Side-chain changes in a minibinder against a Streptomyces TriTu family immunity protein

The site on this target, a TriTu family immunity protein from Streptomyces, poses a problem of mixed chemistry. It is mostly an exposed face of β-strands, where valines and tryptophans lie among acidic and polar side chains. A binder has to cover the nonpolar patches while compensating the neighbouring polar groups for any water it displaces.

Target sequence: MTIFEGDHQPPNLPDALTTWFAKNDEVLRTRGITAELRHSPEDGRLKNSAWLTMEAGNRVAQITVWNSGEAELDFVDLGSGDNRPEHRDLKTEQELHALVGSILDWIVLGTNG

Starting minibinder, 63 residues: MSPERRALFLFNVHKRKYEKYKREKPGASEGELIELAMKKLVEKHDPTEEDVKRVRELVKKAQ

The two are predicted to dock like this:
């Protein structure tokens, strides 16, 4: 029998994101990045999630992660109204940390060129 | 995040959901699609009533 649950355990991304935010929230604020972490309600949904919203200047990004290993990103430029969704499947907490780092780079640089 | 900036962010999320549902439900009215997209936004983002009010104002201006 081949089952995903028995042989493959995706990282608990909501817990990993929560831990990352707890360790980094002061540094983000010192760098002028406003961030907020929230979690899905305890209402019986099949997939639990957490999402981290980060902003500086005109750039706002949100990463939403699920305990399934999936992640979604929303990038919004408030000045132009441009937005860009992205999707990822993350296999490790290290990949999550790298993804968040790249989001922060986008926010801090404030430029597409 | 200021309430105005949060409303703009949520408005753009609503706009993307609206466009998705318009493609999926071509027979639905504009009002039905606006409300479906709002329902899904509320389920995901758990916004305050004030946030929803501001998003609705932005949606109305965009019509």
């Amino acid at each position: 029998m081949t089952i995903f649950e028995g042989d493959h355990q995706p990282p608990n991304l909501p817990d990993a994101l929560t831990t990352w935010f707890a360790k980094n929230d002061e540094v983000l604020r010192t760098r002028g990045i406003t961030a907020e972490l929230r979690h899905s309600p305890e209402d019986g949904r099949l997939k639990n999630s957490a999402w981290l919203t980060m902003e500086a200047g005109n750039r706002v990004a949100q990463i939403t992660v699920w305990n399934s290993g999936e992640a979604e990103l929303d990038f919004v430029d408030l000045g132009s109204g441009d937005n860009r969704p992205e999707h990822r499947d993350l296999k490790t907490e290290q990949e999550l940390h790298a993804l968040v780092g790249s989001i922060l780079d986008w926010i801090v640089l404030g430029t597409n060129g | 995040m200021s309430p105005e900036r949060r409303a703009l962010f949520l408005f753009n999320v609503h706009k993307r959901k609206y466009e998705k549902y318009k493609r999926e439900k071509p027979g639905a009215s504009e009002g039905e699609l606006i409300e479906l997209a709002m329902k899904k936004l509320v389920e995901k983002h758990d916004p305050t009533e004030e946030d929803v009010k501001r998003v609705r104002e932005l949606v109305k201006k965009a019509q």

At the outset the binder meets the target through its N-terminal Met1, through Arg5, Phe9, Asn12 and Arg16 on helix 1, and through Lys44 on helix 2 and Asp46 in the loop after it. All structures and binding outcomes here come from computed models of the complex, with nothing measured. Each variant is compared with the parent, meaning the best design up to that point.

1. Lys44→Tyr replaces a helix 2 lysine that rests against target Thr64 and forms salt bridges with Glu72 and Asp74. What this produces, where the target is concerned, is essentially unaltered predicted binding. The tyrosine lies against target Trp66 instead, so an aromatic contact may roughly repay the lost charge pairing in this setting. The parent keeps Lys44.

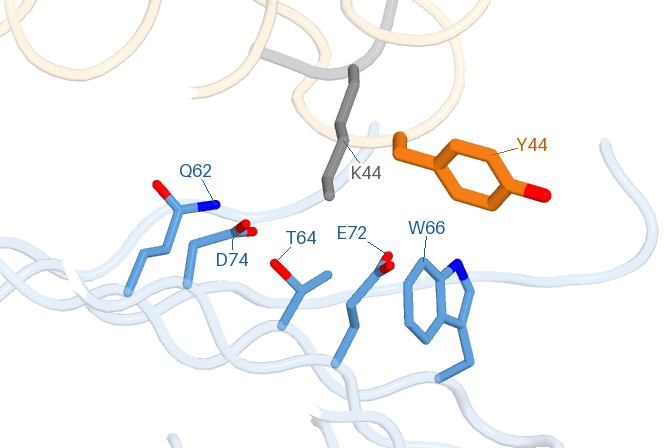
Lys44→Tyr, with the old side chain in gray, the new one in orange, and target Gln62, Thr64, Trp66, Glu72 and Asp74 in blue. In every panel, a dashed line is a polar contact in that particular model; the description keeps to bonds found in a majority of the models.

2. Asn12→Tyr enlarges a helix 1 residue that touches target Val76. Checked in silico, it looks like a large upgrade. The tyrosine spreads across target Val76, Leu78 and Gly81 and makes a backbone hydrogen bond with Asn83. Its ring probably covers nonpolar surface that the short amide cannot reach. This variant becomes the parent.

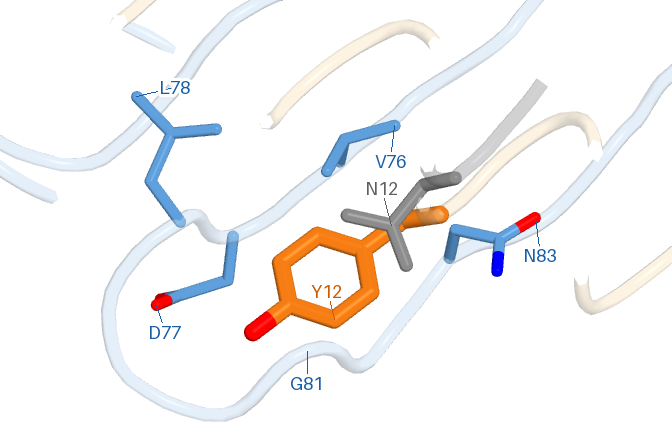
Asn12→Tyr beside target Val76, Leu78, Gly81 and Asn83.

3. Asp46→Met alters a loop residue that touches target Trp51 and holds Arg38 through a salt bridge and a backbone hydrogen bond. The variant's modelled grip is about as tight as before. Methionine keeps the Trp51 contact and exchanges Arg38 for target Ser40 and Pro41. Elsewhere, binder Arg16 loses its salt bridge to target Asp74 and moves its hydrogen bond with Asn83 to that residue's backbone. Nonpolar gains seem to balance polar losses, and the parent stands.

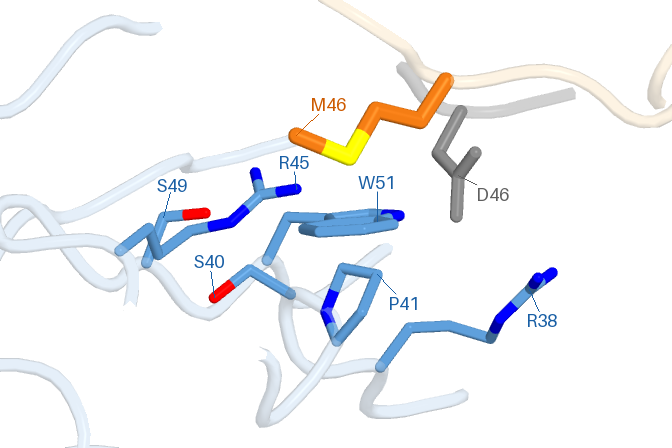
Asp46→Met with target Arg38, Ser40, Pro41 and Trp51.

4. Tyr12→Gln puts a flexible amide in place of the ring that covers target Val76, Leu78 and Gly81 and bonds to Asn83. The result is weaker predicted binding. Glutamine reaches Val76, Gly81 and Asn83 but misses Leu78, and neither it nor binder Arg16 now hydrogen-bonds to Asn83. A slim polar chain is probably a poor cover for this patch, and Tyr12 stays.

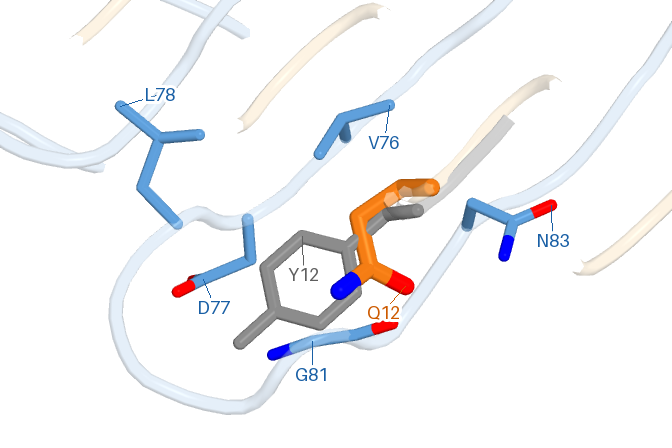
Tyr12→Gln near target Val76, Leu78, Gly81 and Asn83.

5. Tyr12→His sets a smaller, more polar ring where tyrosine spans target Val76, Leu78 and Gly81. By computation, this is a downgrade. Histidine retains Val76, Gly81 and the backbone hydrogen bond with target Asn83, but Leu78 is again out of contact, and binder Arg16 loses its bond to Asn83. Aromatic character alone appears insufficient without tyrosine's reach, so the parent is unchanged.

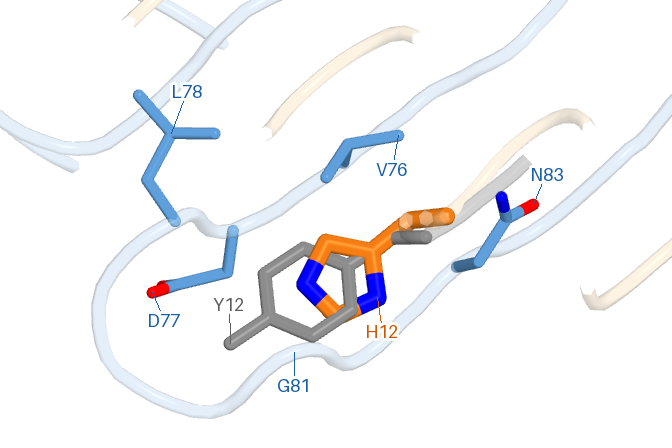
Tyr12→His with target Val76, Leu78, Gly81 and Asn83.

6. Lys44→Asn shortens and neutralizes the lysine, which in this parent lies along target Glu72 and pairs with the charges of Glu72 and Asp74. The variant's grip is predicted to be looser. Asparagine only grazes target Gln62 and Trp66, which suggests that the salt bridges are surrendered for almost nothing in return. Lys44 remains.

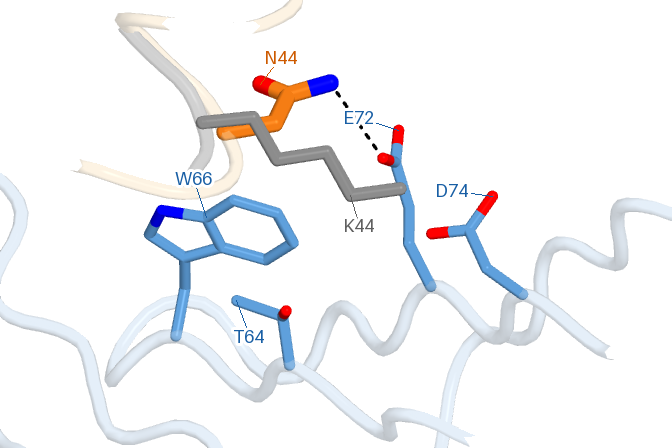
Lys44→Asn opposite target Thr64, Trp66, Glu72 and Asp74.

7. Tyr12→Glu brings a carboxylate to the tyrosine's place over target Val76, Leu78 and Gly81. What it produces in the model is much weaker binding. Glutamate still touches Val76 and Gly81 and hydrogen-bonds to target Asn83, so the contacts alone hardly explain the size of the drop. Since the similarly shaped glutamine costs less, the likely culprit is negative charge on a nonpolar patch near target Asp74 and Asp77. The change is dropped.

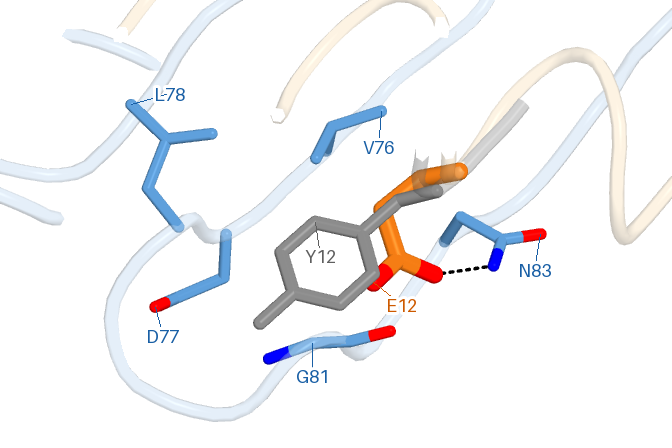
Tyr12→Glu among target Val76, Asp77, Leu78, Gly81 and Asn83.

8. Phe9→Met substitutes a flexible chain for the helix 1 ring seated on target Val60, Asp74 and Val76. In silico, it looks like a wash. Methionine still covers the valines, so nonpolar bulk may matter more here than aromaticity. Elsewhere, binder Arg6 gains a salt bridge to target Glu36 and binder His45 a hydrogen bond to target Asp74, while binder Asp46 loses its backbone bond with target Arg38. The parent keeps Phe9.

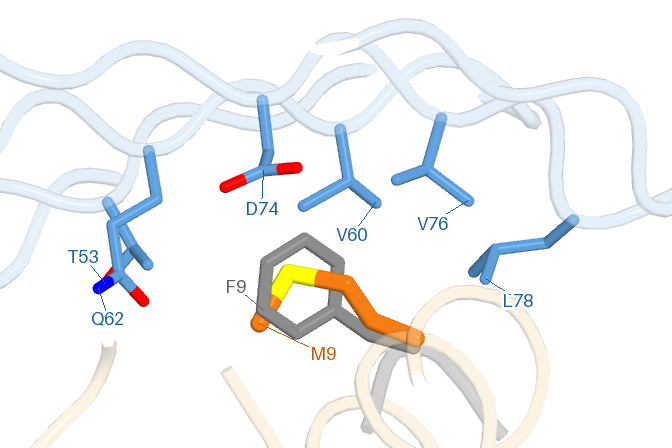
Phe9→Met over target Val60, Gln62, Asp74 and Val76.

9. Lys44→Tyr is now made in the Tyr12 parent, again replacing the lysine paired with target Glu72 and Asp74. This variant's computed grip is looser than the parent's. Tyrosine meets target Trp66 as before, but binder Met1 also slips off target Val60, and binder Arg16 loses its hydrogen bond to target Asn83. These distant losses may explain why a change that is neutral in one background carries a cost in another. Lys44 is retained.

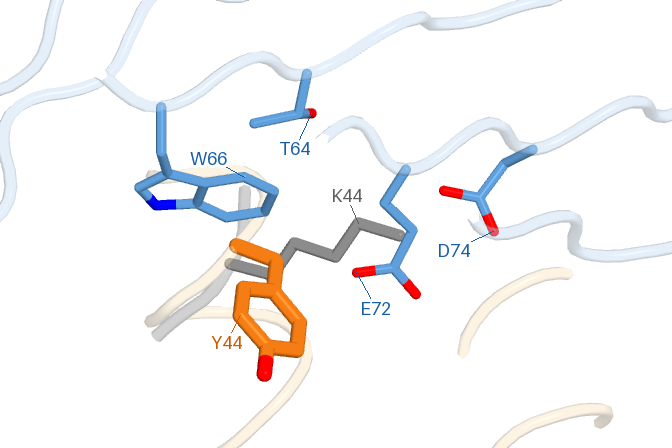
Lys44→Tyr with target Thr64, Trp66, Glu72 and Asp74.

10. Arg16→Gln removes the charge from a helix 1 residue that pairs with target Asp74, hydrogen-bonds to Asn83 and leans on Asn83 and Pro85. The predicted effect is binding much as before. Glutamine still lies against Asn83 and Pro85 without the polar links, implying that those links add little net benefit, perhaps because water competes for them. The parent keeps Arg16.

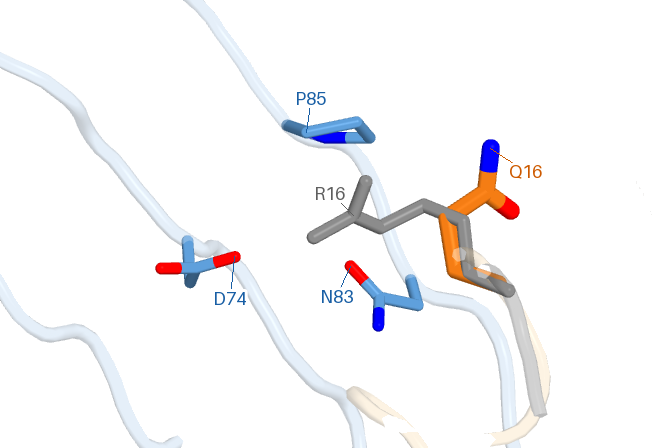
Arg16→Gln alongside target Asp74, Asn83 and Pro85.

11. Tyr12→Asp places a short acid where the ring contacts target Val76, Leu78 and Gly81. Checked computationally, it looks like a severe downgrade. The model cannot place this variant reliably, so no new contacts can be read from it. Plausibly, aspartate combines the short reach of asparagine with the unwelcome charge of glutamate. Tyr12 stays.

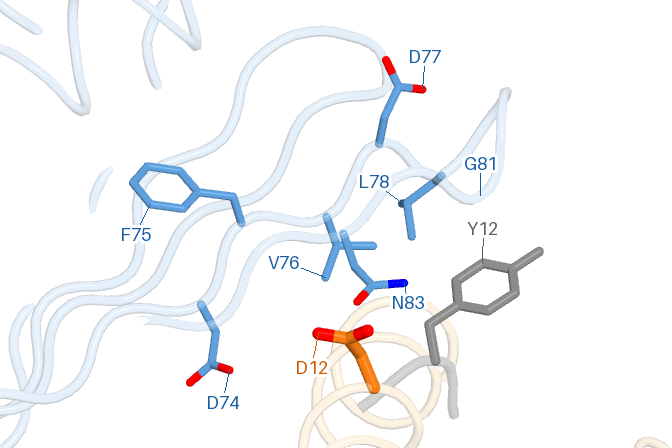
Tyr12→Asp with target Asp74, Val76, Asp77, Leu78 and Asn83.

12. His45→Asn changes a residue at the end of helix 2 that hydrogen-bonds to target Gln62. The variant's predicted grip is tighter than before. Asparagine preserves that bond and adds a backbone hydrogen bond with target Arg38. Binder Lys44 settles against target Thr64, although binder Phe9 loses touch with target Asp74 and binder Arg16 loses its bond to target Asn83. The compact amide may fit this polar spot more easily than a ring. Asn45 joins Tyr12 in the new parent.

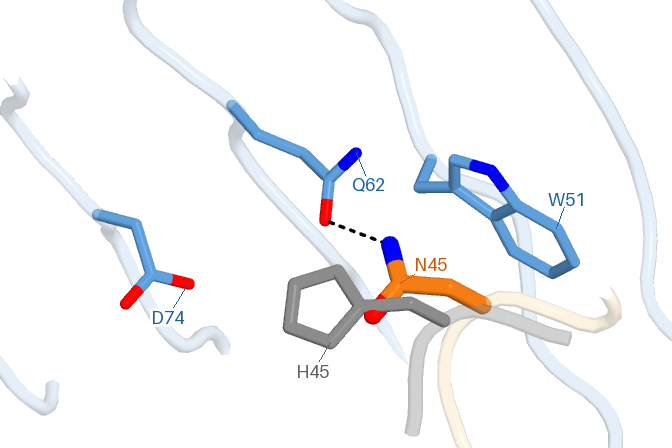
His45→Asn near target Trp51, Gln62 and Asp74.

13. Met1→Ile puts a branched side chain at the N-terminus, where methionine touches target Glu55 and Val60 and makes a backbone hydrogen bond with Glu55. What follows is weaker modelled binding. Isoleucine contacts target Thr53, Glu55 and Val60 but lacks the hydrogen bond. Binder Phe9 and Val13 gain contacts, while binder Lys44 loses target Thr64 and its salt bridge to Asp74. The picture is mixed, but the missing bond to Glu55 may leave the terminus less well anchored. Met1 is kept.

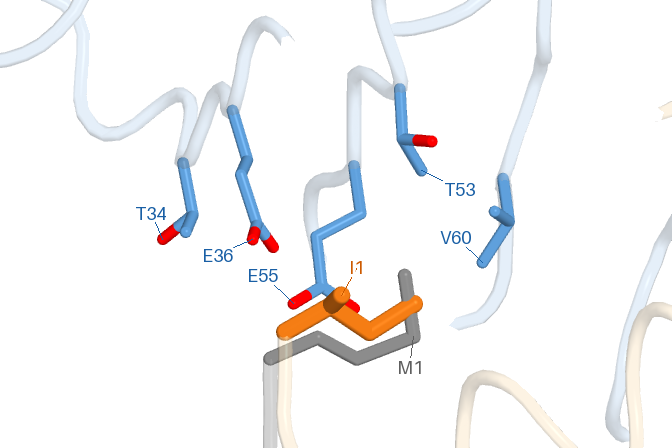
Met1→Ile beside target Thr53, Glu55 and Val60.

14. Asp46→His exchanges the loop acid, which pairs with target Arg38 and touches Trp51, for an imidazole. In silico, this looks like an upgrade. Histidine leaves Arg38, stays against Trp51 and hydrogen-bonds to target Ser49. Binder Phe9 gains contact with target Ala61 and Asp74, and binder Val13 with Asp74, while binder Lys44 gives up its salt bridges and its side-chain contact with target Thr64. Since methionine here is neutral in an earlier parent, the benefit may come from a ring that can both lie on the tryptophan and bond to the serine. His46 is carried forward.

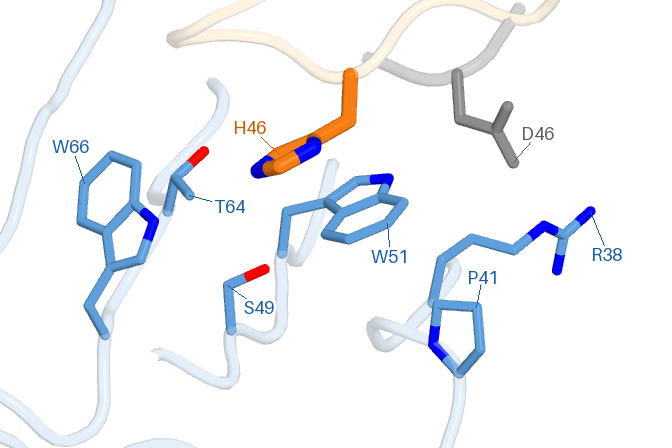
Asp46→His with target Arg38, Ser49 and Trp51.

15. Val13→Ile slightly lengthens a helix 1 side chain that touches target Asp74. The modelled grip is neither appreciably tighter nor looser. Isoleucine also reaches target Val76, and binder Arg16 gains polar links to target Asp74 and Asn83. However, binder Phe9, Lys44 and Asn45 lose close contact with target Asp74, Glu72 and Gln62, respectively. The extra bulk seems only to redistribute contact, and Val13 stays.

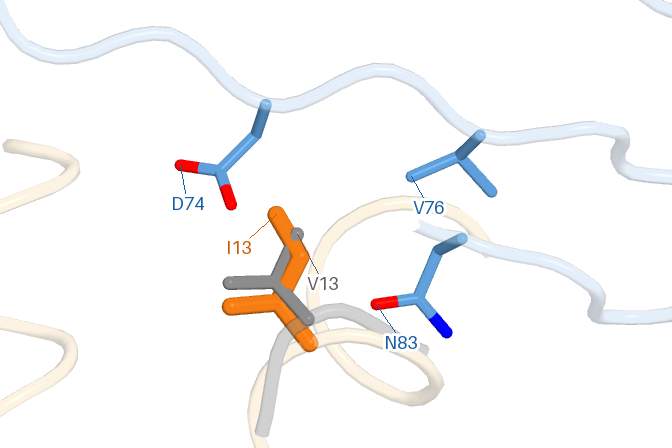
Val13→Ile facing target Asp74, Val76 and Asn83.

16. Met1→His replaces a methionine that now lies across target Thr53, Glu55 and Val60, with its backbone hydrogen bond to Glu55. The change produces weaker predicted binding. Histidine abandons all of these and touches only target Thr34. Like isoleucine, it loses the Glu55 bond, suggesting that a flexible, unbranched chain seats the terminus better. The parent retains Met1.

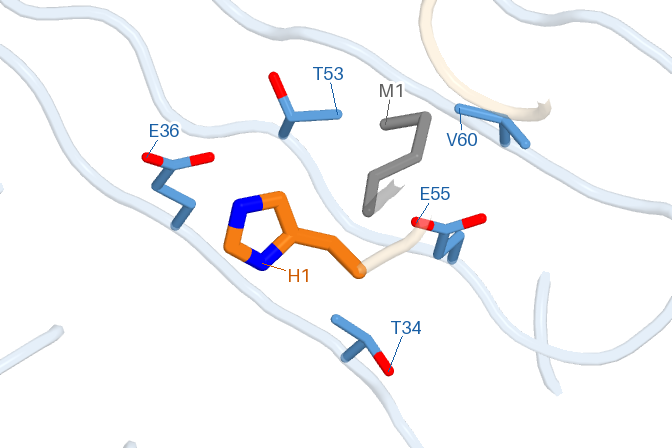
Met1→His with target Thr34, Thr53, Glu55 and Val60.

17. Asn45→Ile puts a hydrocarbon side chain in place of the amide, which in this parent nestles against target Gln62 and hydrogen-bonds to Gln62 and Asp74. By computation, it is a large downgrade. Isoleucine touches target Trp51 and makes none of those bonds. Binder Lys44 regains a salt bridge to target Glu72 but loses a backbone bond with Thr64, and binder Phe9 leaves target Ala61. Depriving Gln62 and Asp74 of a polar partner is the likely cost, and Asn45 stays.

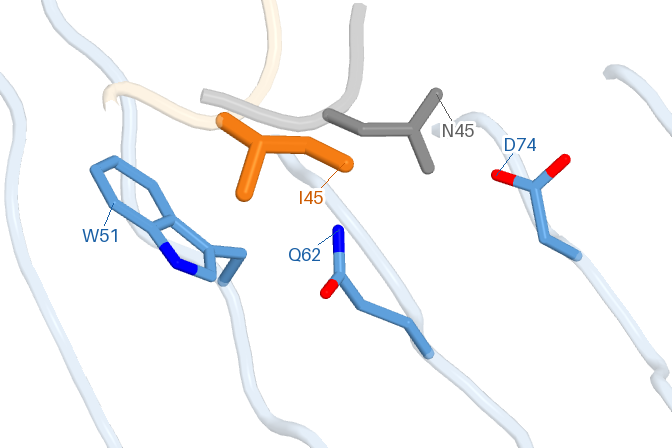
Asn45→Ile next to target Trp51, Gln62 and Asp74.

The best design of the series carries Asn12→Tyr, His45→Asn and Asp46→His. It is predicted to bind far better than the starting design, and its interface is modelled with confidence.

Final sequence: MSPERRALFLFYVHKRKYEKYKREKPGASEGELIELAMKKLVEKNHPTEEDVKRVRELVKKAQ

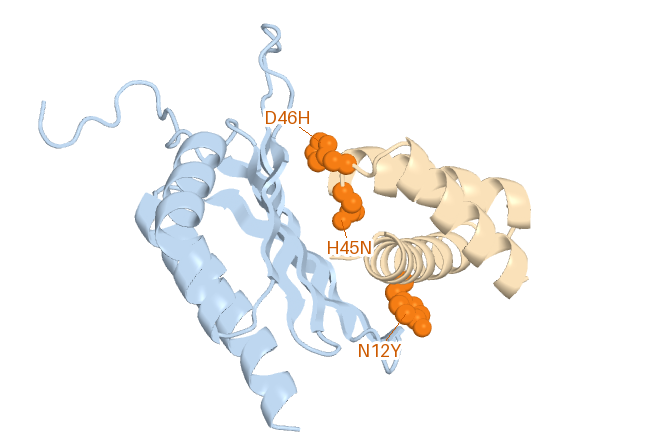
The final complex, with the target in pale blue, the binder in pale orange, and the changed side chains Tyr12, Asn45 and His46 as orange spheres.

The predictions favor a binder whose first helix covers the target's nonpolar strip of Val60, Val76 and Leu78. Position 12 does best with tyrosine, the only residue tried there that is seen to reach Leu78. Position 9 accepts phenylalanine or methionine, position 13 valine or isoleucine, and position 16 arginine or glutamine. At the N-terminus, methionine is preferred against target Glu55, which also pairs with binder Arg5, a residue left unvaried.

Around the end of helix 2, the models favor hydrogen-bonding side chains: a small amide at 45 for target Gln62 and Asp74, and histidine at 46 for target Ser49 and Trp51. Lysine is the safest residue tried at 44, although its salt bridges are absent from the final model. The predictions argue most strongly against an acid or a short side chain at 12 and a branched hydrocarbon at 45, and also against other small polar replacements for Tyr12 and isoleucine or histidine at position 1.